# Substitutions on a three-helix binder for Vibrio DinB

The target is the damage-inducible protein DinB from Vibrio, and the binder is a minibinder of 64 residues. Every structure and every binding outcome described here was computed; nothing was measured at the bench.

Target sequence: MDVASNFKIIARYNQRMNLQLLSTCRSLSPAQLNRDTRSYFSSIFDMWNHMIVADRLMLQRLADNHIIITEKSLQSLELDEVNWPETDLDNLVGIRESIDHLIVDFSHCLTPEDCQKSLTYVTENAVTVTFTVNEFLLHWGNHQTHHRGQLTCVLSQFGLDYGVTDLPLIVPEAQG

Starting design: MLTVEELKREARELFSGSPDGTREMQRFLRQELREVDAADPDSSAPATREYKVAIGKMLFDFGH

Predicted structure:
Amino acid sequence: MDVASNFKIIARYNQRMNLQLLSTCRSLSPAQLNRDTRSYFSSIFDMWNHMIVADRLMLQRLADNHIIITEKSLQSLELDEVNWPETDLDNLVGIRESIDHLIVDFSHCLTPEDCQKSLTYVTENAVTVTFTVNEFLLHWGNHQTHHRGQLTCVLSQFGLDYGVTDLPLIVPEAQG
Amino acid sequence: MLTVEELKREARELFSGSPDGTREMQRFLRQELREVDAADPDSSAPATREYKVAIGKMLFDFGH
């Protein structure tokens, strides 16, 4: 299975898990969502907003390198930095859904040839880096899963059942 | 609360100022996030939102 096919699965897993975990978060009050959980990020809202910032930044890097994503598609998210971070759960759900839909659409357009291309960007500390799209996508999917893992740990500490997380159960169509 | 330009400058100086600069910068950014959360828990001011975005981008590029 090639990297483009793998990322289609990761994109769908990301979308479905985000929806499932946000649904679980609806059992928490605004005070609980803002509470310092003493994890790497302070609150559940901070965890969600960090994942949104990272995903939006990765999409921008794809657009800057002309890899499927366009500036017009980013504008359709109706996100700008002034309106983030979000502290209203319904608004955050809407933002997360819009981003995840774009990631899934990107994954459907992605080809093995695209994955062999290079992309270059300047980091926030002014260092220029170059990766293959292959490496970039692996980092991106791993980052999403890592931070959802931190979130599920916190949700279980609140006593919440966030459901199944196994990839074959979340994306059963990925099984050959 | 610093300005976004001051925040970025301080973070970059910490990063390049020691062999353990990544951890120093991450510690600084995480503390700033906690302070902003305490000062504006609803993130109601546009300046607060811009500040948190800057923190998030830097943390992502530096290992989180």

The starting design was modelled as three helices against the target. Helix 3 did most of the work. Its F60 sat among the target's A54, L57, M58, H139 and H143, while D61 paired with the target's R61 and its side chain hydrogen-bonded to the backbone of E124. Nearby, K52 and K57 formed salt bridges with the target's D46 and E81. Helix 2 lay near the target's Y40 and D46, with R30 against Y40, and helix 1 reached E124 and N125 through R12 and F15. At the chain's end, H64 rested on Y40, F41 and H147.

Substitutions were tried on the best design so far, called the template. An arrow marks each change, so L33->A means that the binder's leucine 33 was replaced by alanine.

## Trial 1: L33->A and K57->Y

L33->A on helix 2 and K57->Y on helix 3 were made together, and the pair was expected to be a weaker binder than the template. Before the change, L33 lay against the target's D46, while K57 touched V53, L57 and E124 and formed a salt bridge with E81. The model could not place either new side chain reliably, so there are no new contacts to compare. A bulky, rigid ring may suit position 57 poorly, but the pair cannot show which substitution did the harm. The template was unchanged.

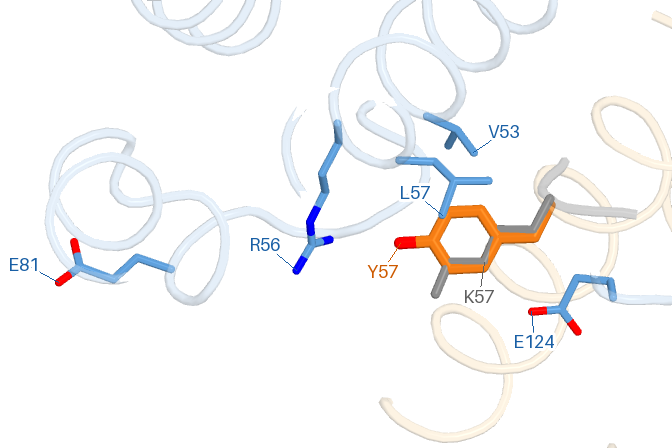
K57->Y in close-up, with the old side chain gray, the new one orange and the target's V53, R56, L57, E81 and E124 blue. Here and below, any dashes link polar atoms that lie close in one sampled model; the text goes by what most predictions agree on, which may be fewer bonds.

## Trial 2: Q26->Y

Q26->Y, on helix 2, left predicted affinity about level with the template. Glutamine had only grazed the target's Y40, whereas the new tyrosine lay firmly against it. Elsewhere, the binder's R34 lost its salt bridge with the target's D36 and its side chain's hydrogen bond to the backbone of S39, and the backbone of the binder's D42 let go of T87. The aromatic contact gained was probably offset by these polar losses. The template kept Q26.

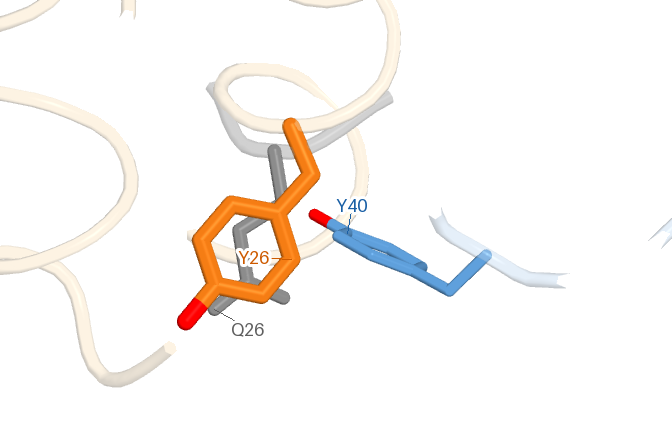
Q26->Y beside the target's Y40.

## Trial 3: K52->E

K52->E, on helix 3, was predicted to diminish binding. The lysine had formed a salt bridge with the target's D46. Glutamate carries the opposite charge and could not keep that pairing, which is the likely reason for the drop. The new side chain had no dependable modelled position. K52 stayed in the template.

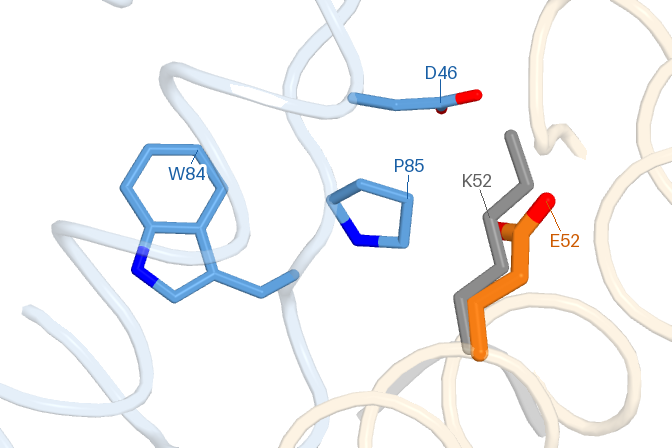
K52->E with the target's D46, W84 and P85.

## Trial 4: R12->L

R12->L, on helix 1, ranked higher than the template. The arginine side chain had hydrogen-bonded to the backbone of the target's E124; the leucine rested on N125 instead. H64, at the far end of the chain, no longer touched H147. One polar contact was thus exchanged for one of packing, and on paper that does not explain the gain. L12 was carried forward in a new template.

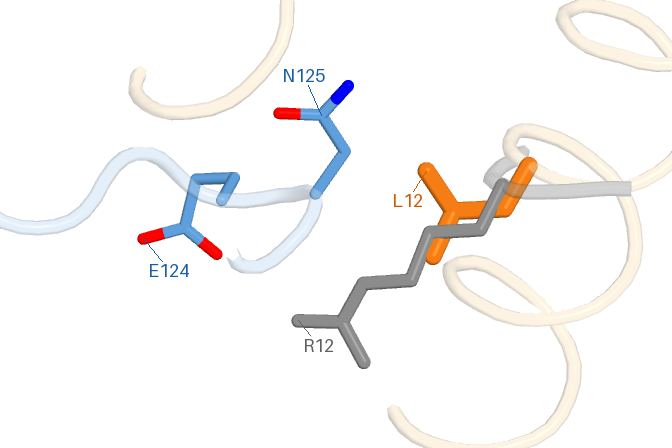
R12->L with the target's E124 and N125.

## Trial 5: G56->H

G56->H, in the middle of helix 3, came out ahead in the prediction. Glycine has no side chain to offer, and this one only brushed the target's H50 and V53. The histidine lay against F41, H50 and V53 and hydrogen-bonded to H50. K52 lost its salt bridge with D46 in the same model, yet the new contacts probably outweighed that. H56 joined L12 in the template.

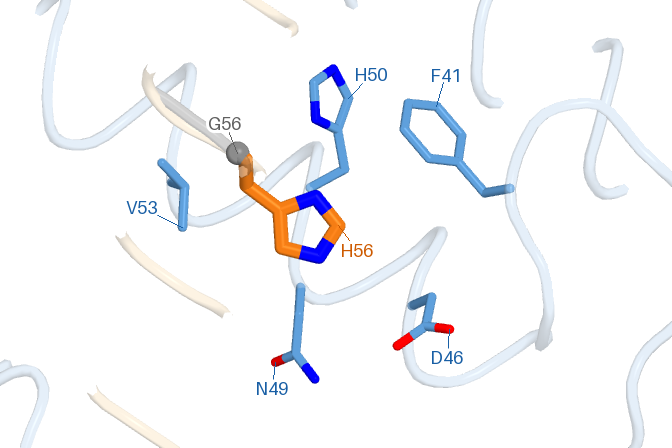
G56->H with the target's F41, D46, N49, H50 and V53.

## Trial 6: K52->E

K52->E was tested again, now on the template with H56, and it ranked level with that template. Here K52 had no steady contact with the target, and the glutamate did little more than graze P85. The binder's E50 settled against the target's E81, while R34 came away from S42. With no salt bridge left to break, reversing the charge probably cost little. The lysine was retained.

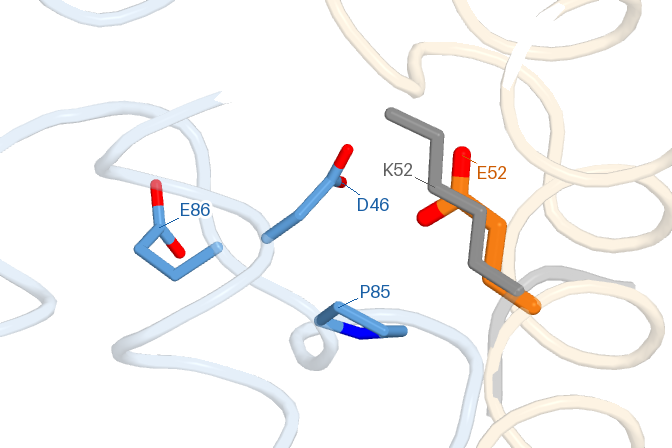
K52->E on the newer template, with the target's D46, P85 and E86.

## Trial 7: D37->K and K57->F

D37->K on helix 2 and K57->F on helix 3, made together, came out behind in the prediction. D37 had sat close to the target's D46, two negative charges side by side. K37 turned to other partners: its side chain hydrogen-bonded to S42 and to the backbone of N34, and it also lay against N34. At position 57, the lysine had touched L57 and E124, but the phenylalanine met only V53. F62 gained contact with E124 as D61 lost its packing there. The large ring at position 57 may again have been a poor fit, though the two substitutions were not separated. Neither was kept.

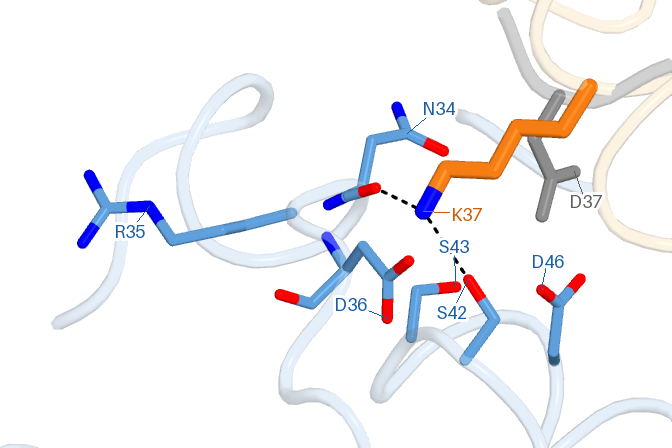
D37->K with the target's N34, R35, D36, S42, S43 and D46.

## Trial 8: V53->T

V53->T, on helix 3, was predicted to bind about as well as the template. The binder's valine had rested on the target's E81 and W84. Threonine, similar in size but more polar, made only light contact with V53, W84 and P85 of the target. Meanwhile K52 regained its salt bridge with D46, which may have made up for the thinner packing. The template stayed as it was.

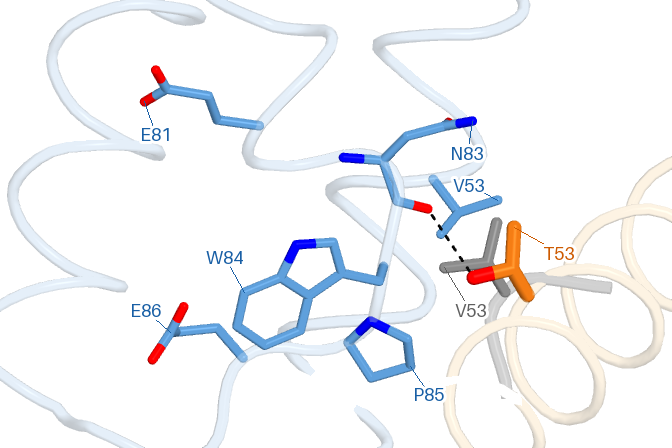
V53->T with the target's V53, E81, N83, W84, P85 and E86.

## Trial 9: R30->K and H64->F

R30->K on helix 2 and H64->F at the end of the chain gave no clear change in predicted affinity. K30 kept both of arginine's contacts, resting on the target's Y40 and hydrogen-bonding through its side chain to that residue's backbone. F64 also stayed against Y40, and its own backbone still bonded to H50 and H143, though no longer to H147. Q26 moved onto Y40, and R34 left S42. Both substitutions preserved much of the original character, a positive charge in one case and an aromatic ring in the other, which fits the flat result. Neither entered the template.

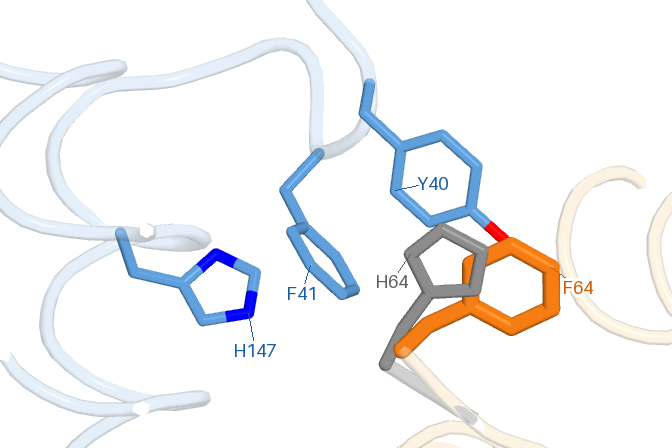
H64->F with the target's Y40, F41 and H147.

## Trial 10: L33->K and F60->L

L33->K on helix 2 and F60->L on helix 3 together ranked lower than the template. K33 exchanged leucine's packing on the target's D46 for a salt bridge with it. L60 still touched A54, L57, M58 and H143 but lost H139. H56 gained a hydrogen bond to D46 and H64 gained contact with F41, while R34 lost S42. Leucine is smaller than phenylalanine and has no ring, so it may have filled the pocket less well, although L33->K could also have contributed. The template kept L33 and F60.

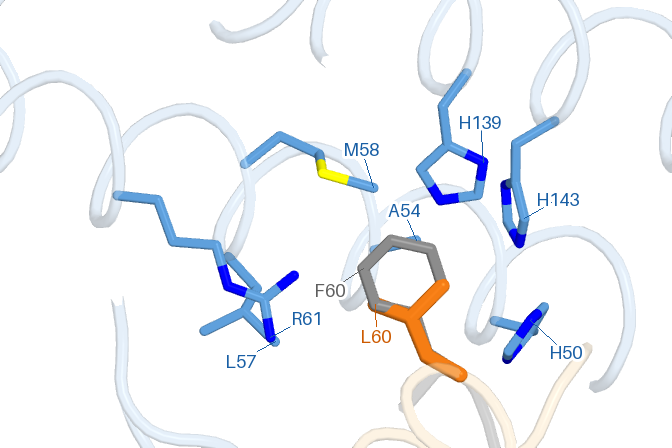
F60->L with the target's H50, A54, L57, M58, R61, H139 and H143.

## Trial 11: P46->R and H64->I

P46->R, at the start of helix 3, and H64->I, at the chain's end, were together predicted to boost binding. P46 had only skimmed the target's V82, whereas R46 lay along E81 and formed a salt bridge with it. I64 kept histidine's contact with Y40, added F41, and held all three backbone hydrogen bonds, to H50, H143 and H147. L59 lost its own contact with F41. An opposite charge facing E81 and a greasier side chain near Y40 and F41 are both plausible contributors; the trial does not divide the credit. R46 and I64 both went into the template.

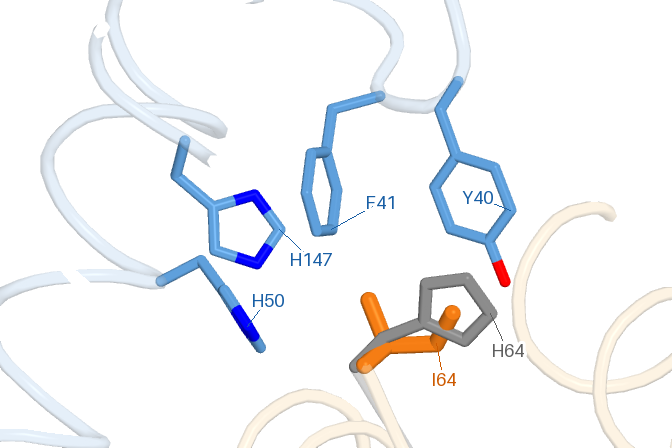
H64->I with the target's Y40, F41, H50 and H147.

## Trial 12: H56->I and D61->E

H56->I and D61->E, both on helix 3, were together expected to make a much weaker binder. I56 touched the target's N49, H50 and V53 but lost F41 and the hydrogen bond to H50. E61 still packed on T123 and E124 and bonded through its side chain to the backbone of E124, but its salt bridge with R61 was gone. K57 also lost E124, and F60 lost H139. Isoleucine's side chain cannot hydrogen-bond, which may account for part of the fall. The template kept H56 and D61.

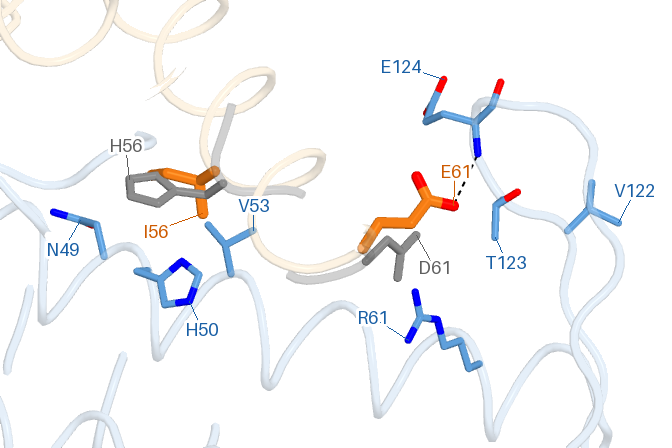
D61->E and H56->I with the target's N49, H50, V53, R61, V122, T123 and E124.

## Trial 13: R49->V and H56->K

R49->V and H56->K, again both on helix 3, ranked far lower than the template. R49 had been well used: it lay against the target's E81, V82, W84 and P85, and its side chain hydrogen-bonded to the backbone of E81. H56 had its contacts with F41, H50 and V53. The modelled complex was too uncertain to show what V49 or K56 did. Valine is short and uncharged and cannot replace arginine's hydrogen bond, while lysine lacks histidine's ring; either loss could matter. Both substitutions were dropped.

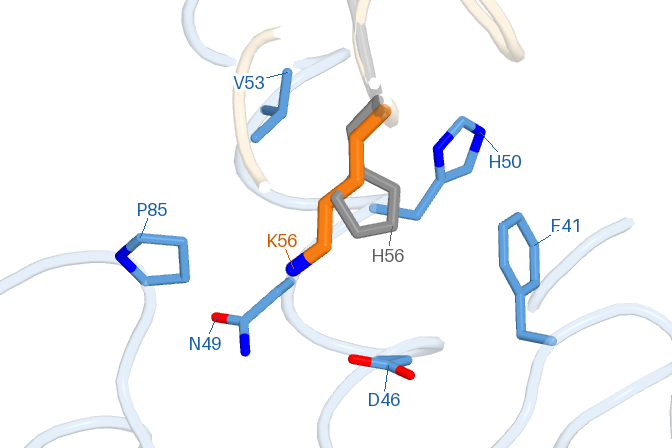
H56->K, with the variant laid onto the earlier design's pose, and the target's F41, D46, N49, H50, V53 and P85.

## Trial 14: Q26->V, V53->L and H56->A

Q26->V on helix 2, with V53->L and H56->A on helix 3, formed a trio whose predicted affinity was far lower. V26 grazed the target's Y40 just as glutamine had, and L53 still packed well, on E81 and W84. A56 lost F41, H50 and V53 along with the hydrogen bond to H50, and touched W84 instead. F15 reached V127 and K57 reached L57, but L33 lost D46, and R34 lost both D36 and S42. The small alanine, with neither ring nor polar group, is a likely contributor, though not an isolated one. The template did not change.

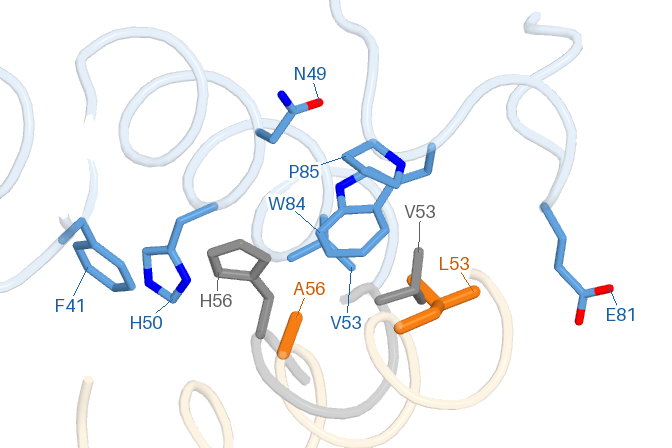
H56->A and V53->L with the target's F41, N49, H50, V53, E81, W84 and P85.

## Trial 15: R34->A, V53->A and D61->Q

R34->A on helix 2, with V53->A and D61->Q on helix 3, was predicted to diminish binding severely. R34 had formed a salt bridge with the target's D36, bonded through its side chain to the backbone of S39, and touched S42. V53 had rested on W84 and P85, and D61 had been paired with R61. None of the three replacements could be placed with any certainty. Two of them removed a charge that had an opposite partner, a reasonable but unproven explanation. All three original residues stayed.

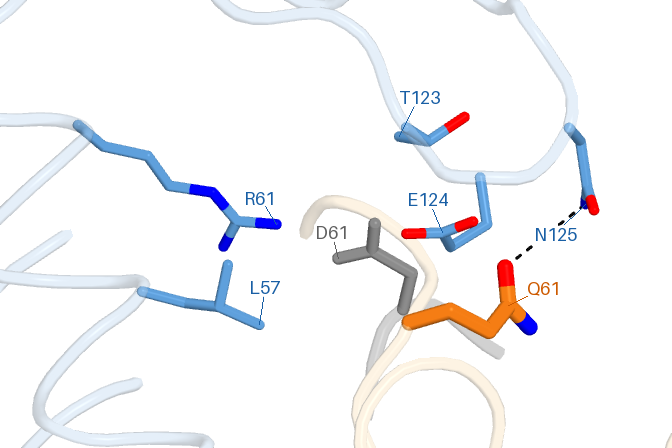
D61->Q with the target's L57, R61, T123, E124 and N125.

## Trial 16: H56->Y and I64->L

H56->Y on helix 3 and I64->L at the chain's end left the design far behind the template in the prediction. H56 had its usual contacts with the target's F41, H50 and V53, and I64 had Y40 and F41 plus three backbone hydrogen bonds. No trustworthy arrangement emerged for the variant. Tyrosine is larger than histidine, and leucine is close to isoleucine in size and polarity, so nothing here truly explains so large a drop. H56 and I64 remained.

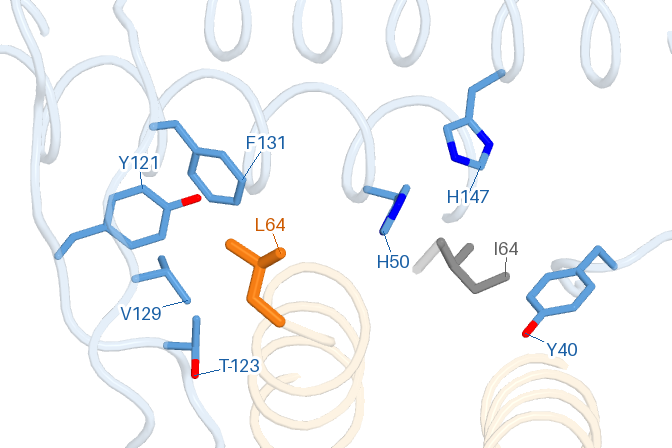
I64->L, with the variant laid onto the earlier design's pose, and the target's Y40, H50, Y121, T123, V129, F131 and H147.

## Trial 17: D42->N and D61->E

D42->N, in the loop before helix 3, and D61->E, on helix 3, were together expected to make a stronger binder. N42 kept the backbone hydrogen bond to the target's T87. E61 kept the salt bridge with R61, the packing on T123 and its side chain's bond to the backbone of E124, losing only its packing on E124, where K8 now rested. Glutamate preserves aspartate's charge, so the retained pairing makes sense, but the contacts give little reason for the gain. Since D61->E also featured in trial 12, H56->I becomes the likelier source of that loss. N42 and E61 entered the template.

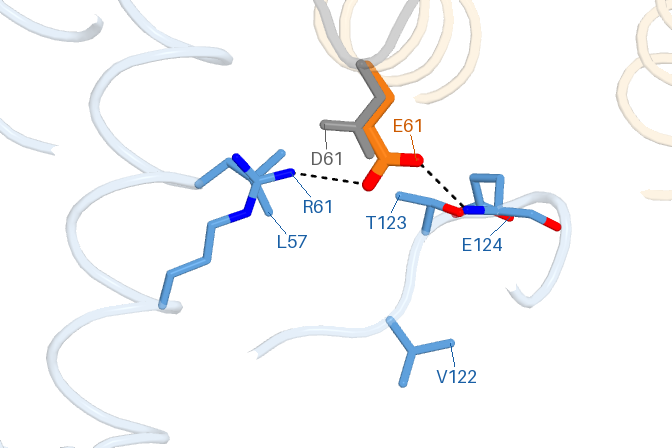
D61->E with the target's L57, R61, V122, T123 and E124.

## Trial 18: Q26->H, D37->N and K57->A

Q26->H and D37->N on helix 2, with K57->A on helix 3, ranked higher as a trio. H26 still only skimmed the target's Y40. N37 hydrogen-bonded to D46, where aspartate had placed a like charge. A57 merely brushed V53, giving up lysine's packing on L57 and E124 and its salt bridge with E124. L33 gained F41, while E61 lost its salt bridge with R61. Removing the repulsion at D46 may have helped, but the three substitutions were not tested apart. All three were carried forward.

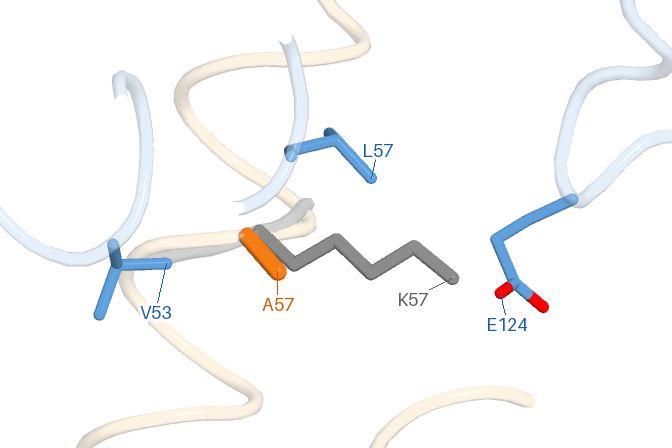
K57->A with the target's V53, L57 and E124.

## The best design

The template from trial 18 was the best of all, and it ranked far above the starting design in the prediction. It carries L12, H26, N37, N42, R46, H56, A57, E61 and I64.

Final design: MLTVEELKREALELFSGSPDGTREMHRFLRQELREVNAADPNSSARATREYKVAIHAMLFEFGI

In its model, K8 formed a salt bridge with the target's E124, K52 with D46, and R49 with E86. H56 touched F41, D46, N49, H50 and V53. R46's earlier salt bridge with E81 was not among the final contacts, so its lasting role is uncertain.

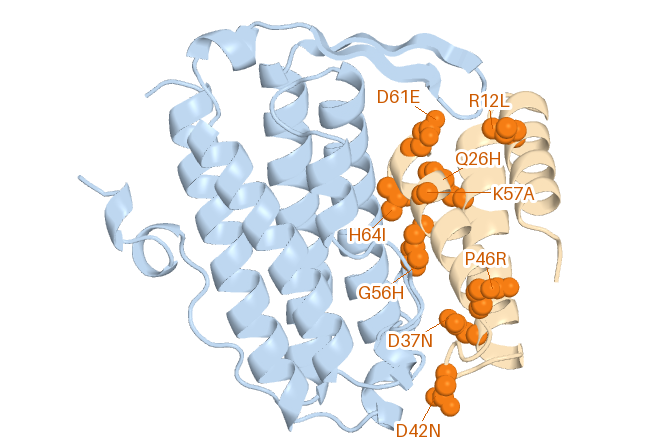
The whole final complex, with the target pale blue, the binder pale orange and the side chains that differ from the start shown as orange spheres.

## What this target wants from a binder

The predictions favor a binder whose third helix carries most of the interface. At position 56 they favor histidine, which beat glycine when changed alone. Isoleucine, lysine, alanine and tyrosine all appeared there in variants that fell far behind, though always with other substitutions. Position 60 seems to want a large aromatic side chain for the pocket formed by the target's A54, L57, M58, H139 and H143; leucine there was part of a losing pair.

Charge should answer charge. Arginine at 49 and lysine at 52 face an acidic stretch of the target that includes D46, E81 and E86. Reversing the charge at 52 hurt when its salt bridge was present and made little difference when it was not. An acidic residue at 61 suits the target's R61, and glutamate appeared in the best design even though that salt bridge was absent from its final model. At 37, beside D46, neutral asparagine looks preferable to aspartate, with the doubt that comes from a combined trial.

Near the target's Y40 and F41, isoleucine at 64 and leucine at 33 are the favored greasy contacts, and leucine at 12 suits the edge by N125. Position 57 appears to prefer a small side chain to a bulky ring, while 26 and 53 tolerated single changes. What to avoid, on this evidence, is disturbing H56, shrinking F60, or placing negative charge beside D46.